Engineer: How does a nanobody grip a site that mixes charged side chains, exposed backbone and small nonpolar patches? The target is a bacterial MarR family transcriptional regulator.

Target: MDDESTHEPTLEDFALAISLLVRRIRADAPPELREFSWTQKAVLTRLEKEGAMTSADLARAERIKPQSMSSAIASLVTMGLIERHAHPTDGRQMLIKLSAKGTKLRRTTREAKHAWLAQAITRLNKQEQALLFKAGALIARMVEDERD

Starting nanobody: QVQLVESGGGSVQAGGSLRLSCAASGNVSSLFLMGWFRQGPGKEREGVASINTKTGSRYYTDSVKGRFTISQDNAKNTIYLQMNSLKPEDTAMYFCAGFGNTYDPSTDSPFKEYWGRGTQVTVSS

In silico complex, binder last:
């Protein structure tokens, strides 16, 4: 039980605060990303996180039908956001990776999303900033432990 | 910034087995693919087997399917090549390779390449 009983945040208050934070961060996402399908966004995110993958690996990782994945990949290639390259050890297979344009889009998207957060943090004192970043580390650990 | 060190090469009679190891150190998280290449006498270097270190997907050249198995131990940043039913045709210098997801302008490659020094495998009839 906290020492300050006059205003004690509940679990519901905490969950709402996290939801509001995420929503505010996402509000600054570049408008062109709002036109991408869910599958296209998933492909870009997966390739950024895990690097080059085959179409089969992508479909398996995202639990998306191969035909739908193939369509999303073709569209993203046409946009110049991803590329196909020969697999280094098996030239019969193609690896899908972010292009330079795709990598830049992911970077600028992340920067745009975080622009408000970066400024909001500067309005906090140093103790509050340290607390916030420690809380972020705890949240990341809680989520990572669930995955395994 | 990534170093690869092979071990486990040697001489063996046809039908025998060897296990190669490749330990990666440095910025190993930058790698998405690790694998084995080999170069026999008077031949060009060829890919043998690889594993996507993020997804676990494995690839084998046709001549080694069913005989060779690639695996990884992420805790040790190490991949292994179990080579069974070895044939004289498998005689080669075996190189460990790692691939990063960064374009390399010096080689005009879509992937940054890291190579070990190689380990000799000799299969006598």
């Amino acid at each position: 039980m906290d020492d300050e009983s006059t205003h004690e945040p509940t679990l519901e208050d905490f969950a709402l605060a996290i939801s509001l934070l995420v929503r505010r961060i996402r509000a600054d996402a570049p408008p062109e990303l709002r036109e991408f399908s869910w599958t296209q966004k998933a492909v870009l995110t997966r390739l950024e996180k895990e690097g080059a993958m085959t179409s089969a690996d992508l479909a398996r990782a995202e639990r998306i039908k191969p035909q739908s994945m193939s369509s999303a990949i073709a569209s993203l290639v046409t946009m110049g956001l991803i590329e196909r390259h020969a697999h280094p050890t098996d030239g019969r297979q193609m690896l899908i990776k972010l292009s330079a344009k795709g990598t830049k889009l992911r970077r600028t998207t992340r920067e745009a999303k975080h622009a408000w957060l970066a400024q909001a943090i500067t309005r906090l004192n140093k103790q509050e900033q340290a607390l916030l970043f420690k809380a972020g580390a705890l949240i990341a650990r809680m989520v990572e432990d669930e995955r395994d | 910034q990534v170093q690869l060190v092979e071990s486990g090469g040697g001489s063996v009679q046809a039908g025998g087995s060897l296990r190669l190891s490749c330990a990666a150190s440095g910025n190993v998280s930058s790698l998405f693919l690790m694998g084995w290449f080999r170069q026999g006498p008077g031949k060009e270097r060829e890919g043998v087997a690889s594993i996507n270190t993020k997804t676990g997907s494995r690839y084998y050249t046709d001549s080694v399917k069913g005989r060779f198995t690639i695996s990884q131990d992420n805790a040790k940043n190490t991949i292994y090549l179990q080579m069974n039913s070895l044939k004289p045709e498998d005689t080669a210098m075996y190189f460990c390779a790692g691939f990063g997801n960064t374009y390399d302008p010096s080689t005009d490659s879509p992937f940054k390449e890291y190579w070990g020094r190689g380990t000799q495998v000799t299969v006598s009839s």

Analyst: Structures and outcomes here are computed rather than measured, with each verdict resting on a predicted interface. Numbering is sequential along each chain, without an antibody scheme. The nanobody covers two target stretches, Lys49 to Asp57 and the strands and loop from His85 to Lys97.

Engineer: What does N52Q in the binder's CDR2 do?

Analyst: It is predicted to be neutral and is not kept. Asn52 hydrogen-bonds to the backbone of target Ala52. The longer glutamine also reaches the backbone of target Glu50, with no evident gain.

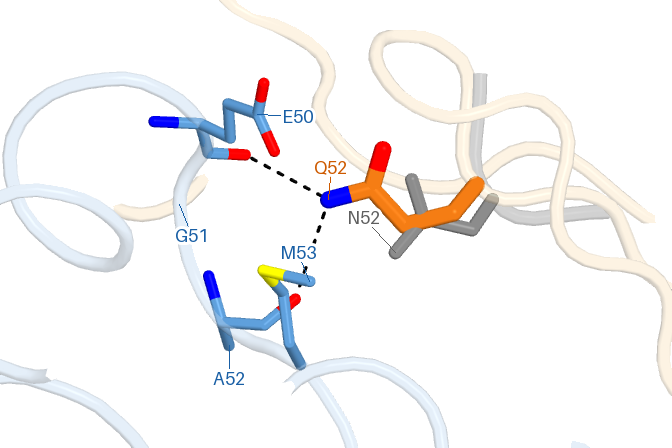
N52Q (old side chain gray, new orange) beside target Glu50 and Ala52 (blue). These views use one predicted model apiece and draw its polar contacts as dashes; the discussion ignores those that don't recur across predictions.

Engineer: And K54R in CDR2 with F111W in CDR3?

Analyst: The pair is expected to help and becomes the running best. Arg54 lies against target Glu50, as lysine did. Trp111 keeps target Ala52, Leu95 and Lys97 while trading His85 for Pro88, and binder Asn101 shifts from target Gly51 and Ala52 to Lys97. The larger ring may cover this patch better, but neither substitution is isolated.

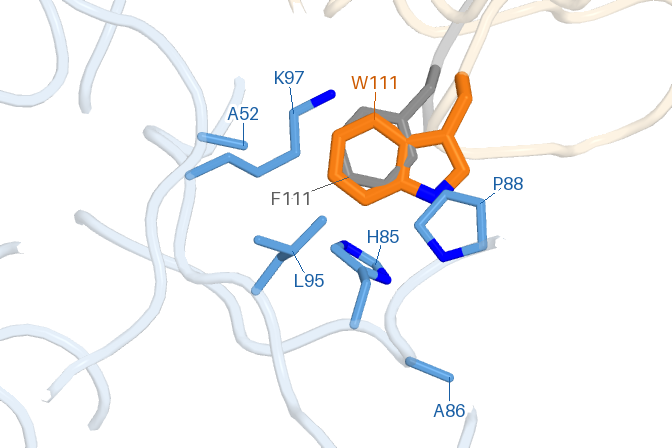
F111W among target Ala52, His85, Pro88, Leu95 and Lys97.

Engineer: What about T55I in CDR2?

Analyst: It is computed to be strongly favorable and is carried forward. Thr55 touches only target Met53, whereas isoleucine also meets Glu50 and Asp57. A larger nonpolar side chain probably suits the methionine and the carbon portions of the flanking acids.

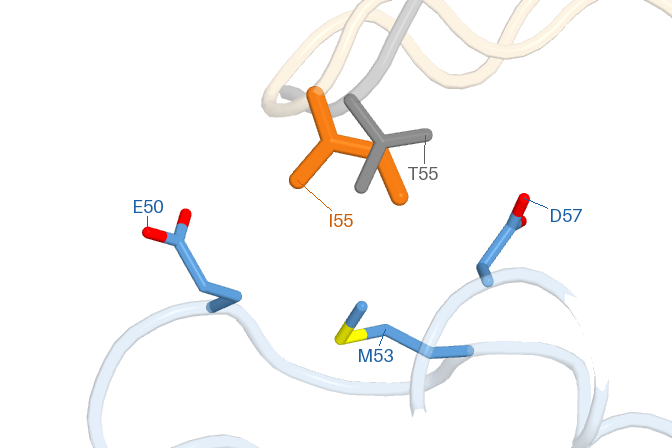
T55I with target Glu50, Met53 and Asp57.

Engineer: How does R54K fare alongside Y103I in CDR3?

Analyst: This design is predicted to be strongly deleterious. Lys54 rests on target Glu50, which arginine only grazes in the running best, and binder position 103 goes from brushing target Lys97 to contacting target Thr103. Meanwhile, binder Ile55 loses target Glu50 and binder Tyr59 loses target Thr54. Those indirect losses may outweigh the new contacts.

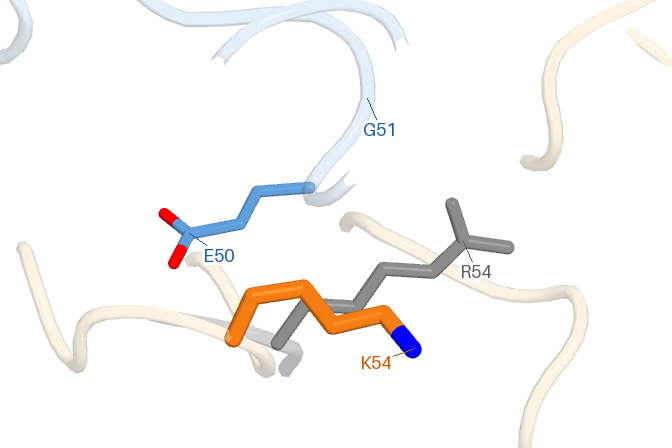
R54K near target Glu50 and Gly51.

Engineer: Suppose N52Q is paired with Y59N, also in CDR2?

Analyst: That is predicted to be beneficial, and both join the running best. Gln52 again bonds to the backbone of target Glu50 and Ala52. Asn59 replaces tyrosine's contacts with target Thr54, Asp57, His87 and Gln93 with a hydrogen bond to Gln93, while binder Asn101 regains target Gly51 and Ala52. Since N52Q alone is neutral in the starting design, the gain may come from Y59N or the combination.

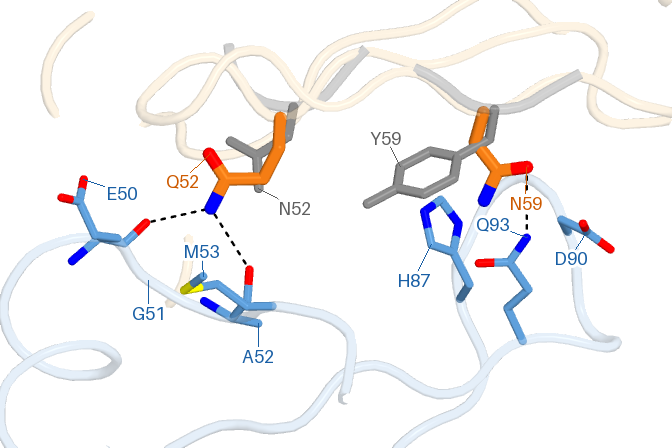
Y59N and N52Q with target Glu50, Ala52, His87 and Gln93.

Engineer: What happens with F32R in CDR1 plus R54H?

Analyst: They are expected to hurt badly. Phe32 sits against target Ala52 and Leu95, whereas arginine merely skims target Lys49 and Glu50. His54 adds a hydrogen bond to target Glu50, but binder Gln52 loses its own. Uncovering the nonpolar patch is a plausible cause.

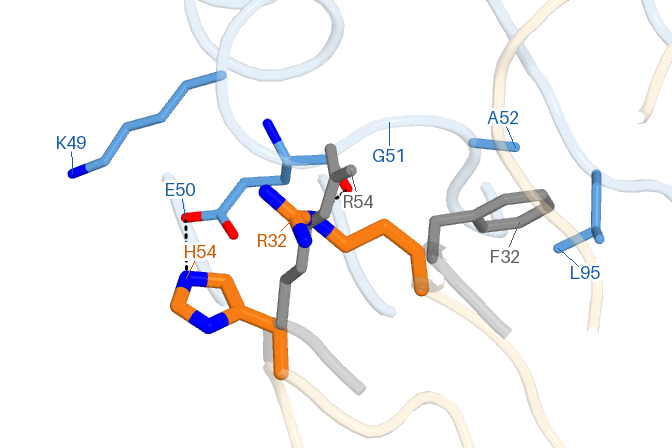
R54H and F32R with target Lys49, Glu50, Ala52 and Leu95.

Engineer: And I55T with N59Y?

Analyst: Restoring these starting residues is computed to be highly unfavorable. The complex cannot be modelled reliably, so the new contacts are unknown. The result fits a role for Ile55 against target Met53, though position 59 may contribute.

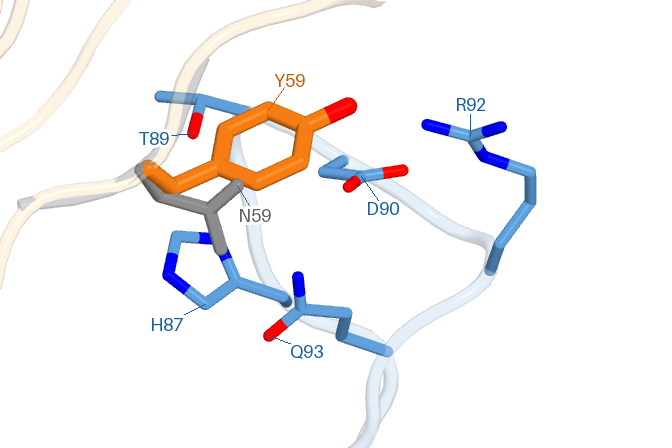
N59Y laid onto the earlier design's pose, near target His87, Thr89 and Gln93.

Engineer: What do Y103Q and P110E do in CDR3?

Analyst: They are predicted to be deleterious. Pro110 lies against target His85 and makes a backbone hydrogen bond to Lys97, which binder Tyr103 brushes. Neither replacement holds a stable contact, and binder Asn101 loses its contacts too. Proline's rigidity may help position the loop.

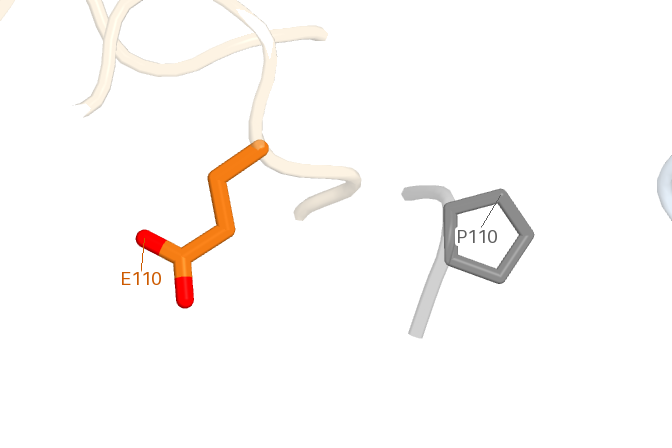
P110E with the old binder laid onto the new pose and no target residue close enough to draw.

Engineer: How about F32L with P110A?

Analyst: The computed effect is very unfavorable. Leu32 keeps target Ala52 but exchanges Leu95 for Lys97. Ala110 retains the backbone bond and loses target His85. Binder Gln52 and Ser57 also lose hydrogen bonds, so removing these rings may disturb the wider fit.

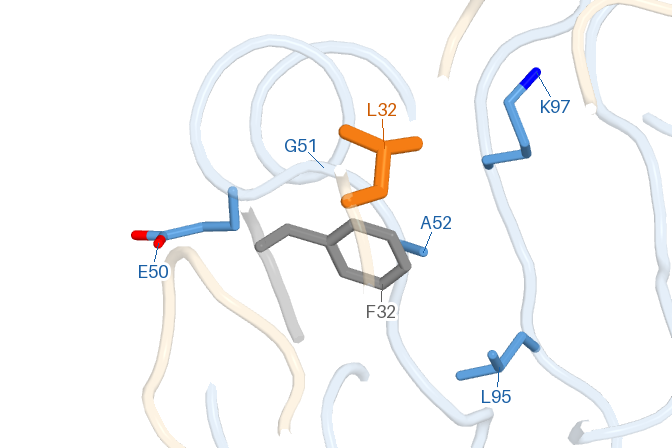
F32L beside target Ala52, Leu95 and Lys97.

Engineer: What does N59V do alone?

Analyst: It is predicted to be neutral, so Asn59 stays. Valine gives up the hydrogen bond to target Gln93 and nestles against His87, Thr89 and Gln93 instead. This position apparently accepts compact side chains, polar or nonpolar.

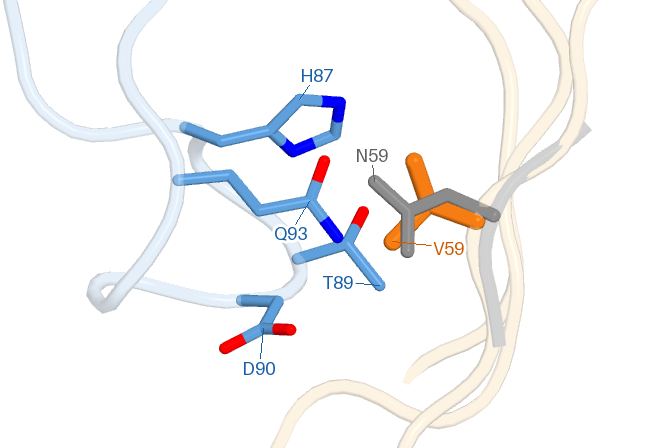
N59V with target His87, Thr89 and Gln93.

Engineer: And F32T alone?

Analyst: It is expected to hurt. Threonine touches target Gly51 in place of Ala52 and Leu95. This isolates binder position 32 and suggests that a small polar side chain cannot cover the patch as phenylalanine does.

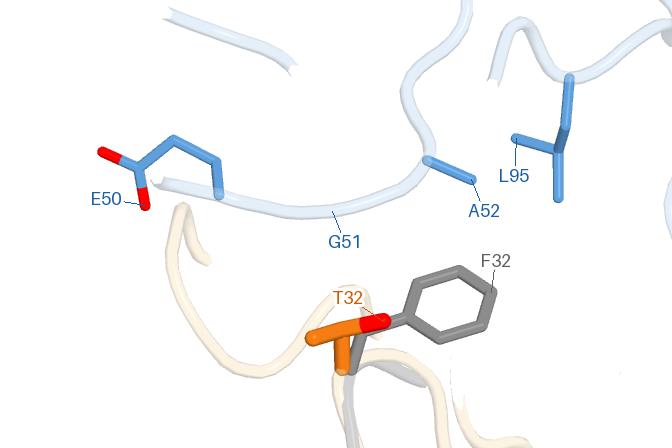
F32T near target Gly51, Ala52 and Leu95.

Engineer: What of F99L with N101Q in CDR3?

Analyst: The prediction is strongly deleterious, although their own contacts do not explain it. Leu99 still meets target Pro88, and Gln101 keeps asparagine's partners. Elsewhere, binder Leu33 loses target His87 and binder Trp111 loses Pro88, hinting at altered seating on that target loop.

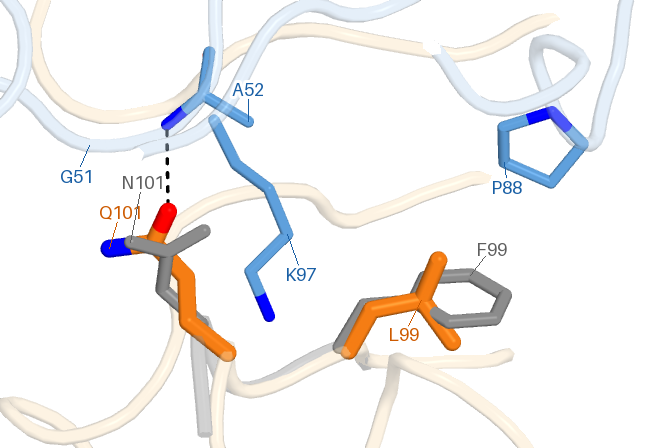
N101Q and F99L with target Gly51, Ala52, Pro88 and Lys97.

Engineer: How do N101A and P110S compare with the running best?

Analyst: They are computed to be unfavorable. Ala101 loses the hydrogen bonds to target Ala52 and Lys97, while Ser110 leaves target His85 and only grazes Lys97. CDR3 seems to sit more loosely, though either substitution could be responsible.

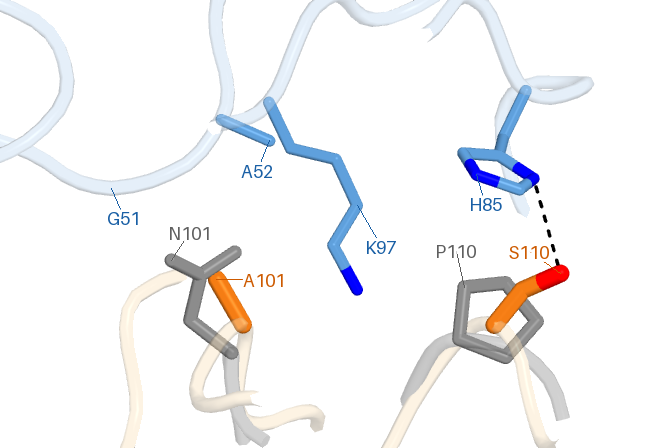
N101A and P110S with target Gly51, Ala52, His85 and Lys97.

Engineer: What about N59D with T102P in CDR3?

Analyst: This design is expected to hurt greatly and yields no dependable model of the complex. Beforehand, Asn59 bonds to target Gln93 and Thr102 lightly touches target Lys97. A negative charge near target Asp90 or a proline constraining CDR3 might be at fault, but both are conjecture.

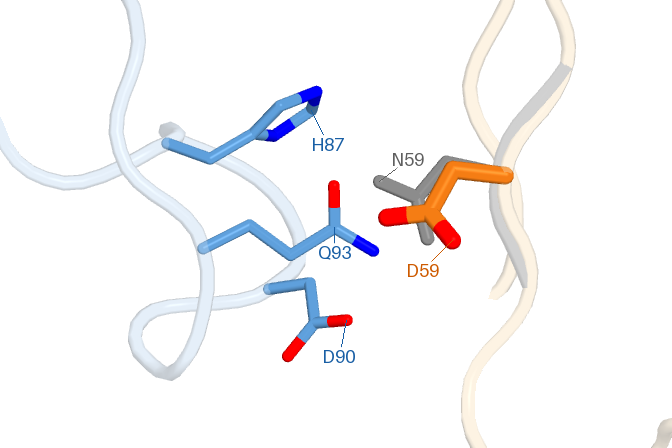
N59D laid onto the earlier design's pose, near target His87, Asp90 and Gln93.

Engineer: And F99V by itself?

Analyst: It is predicted to be severely deleterious. Valine still touches target Pro88, but binder Phe37 loses that residue, and binder Asn101 leaves target Gly51 and Ala52. Aromatic rings pack well against proline, and this one may also support its neighbors.

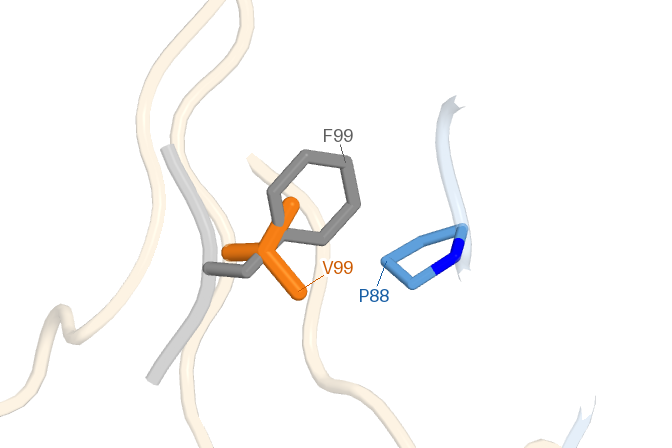
F99V beside target Pro88.

Engineer: What follows from F99T with N101H?

Analyst: The pair is computed to be very unfavorable. With no trustworthy placement for the nanobody, contacts cannot explain why. Removing the ring from target Pro88 fits the other losses at binder position 99, but histidine may also disrupt the bond to target Ala52.

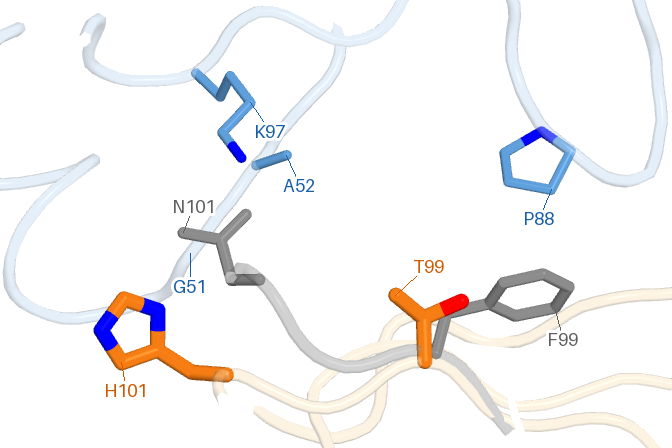
N101H and F99T laid onto the earlier design's pose, near target Ala52, Pro88 and Lys97.

Engineer: How does W111L fare?

Analyst: It is expected to hurt substantially. In the running best, Trp111 spans target Ala52, His85, Pro88, Leu95 and Lys97, bridging both stretches. Leucine is probably too small for that, though its complex is too uncertain to show contacts.

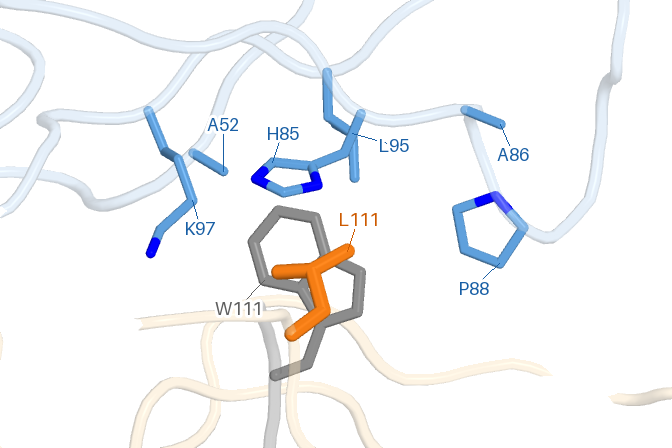
W111L among target Ala52, His85, Pro88, Leu95 and Lys97.

Engineer: Which design is best overall?

Analyst: The one carrying N52Q, K54R, T55I, Y59N and F111W, which together are predicted to be highly beneficial relative to the start.

Final nanobody: QVQLVESGGGSVQAGGSLRLSCAASGNVSSLFLMGWFRQGPGKEREGVASIQTRIGSRNYTDSVKGRFTISQDNAKNTIYLQMNSLKPEDTAMYFCAGFGNTYDPSTDSPWKEYWGRGTQVTVSS

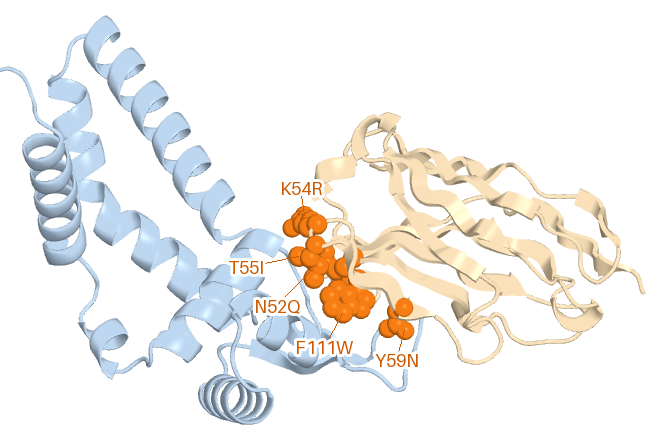
The final complex, with the target pale blue, the binder pale orange and changed side chains as orange spheres.

Engineer: So what does this target want from a binder?

Analyst: The predictions favor large nonpolar side chains at the core: Phe32 on target Ala52 and Leu95, Phe99 on target Pro88, and Trp111 bridging both stretches. Ile55 on target Met53 gives the clearest single gain.

Around these, they favor keeping binder Asn101 and Pro110, whose hydrogen bonds involve backbone atoms, and a compact, uncharged residue at binder position 59. Binder Gln52 and Arg54 fit beside target Glu50, though neither shows a benefit on its own. The substitutions to avoid are those that shrink the aromatic residues, make binder position 32 or 55 polar, or loosen CDR3. An added hydrogen bond alone does not ensure better predicted binding.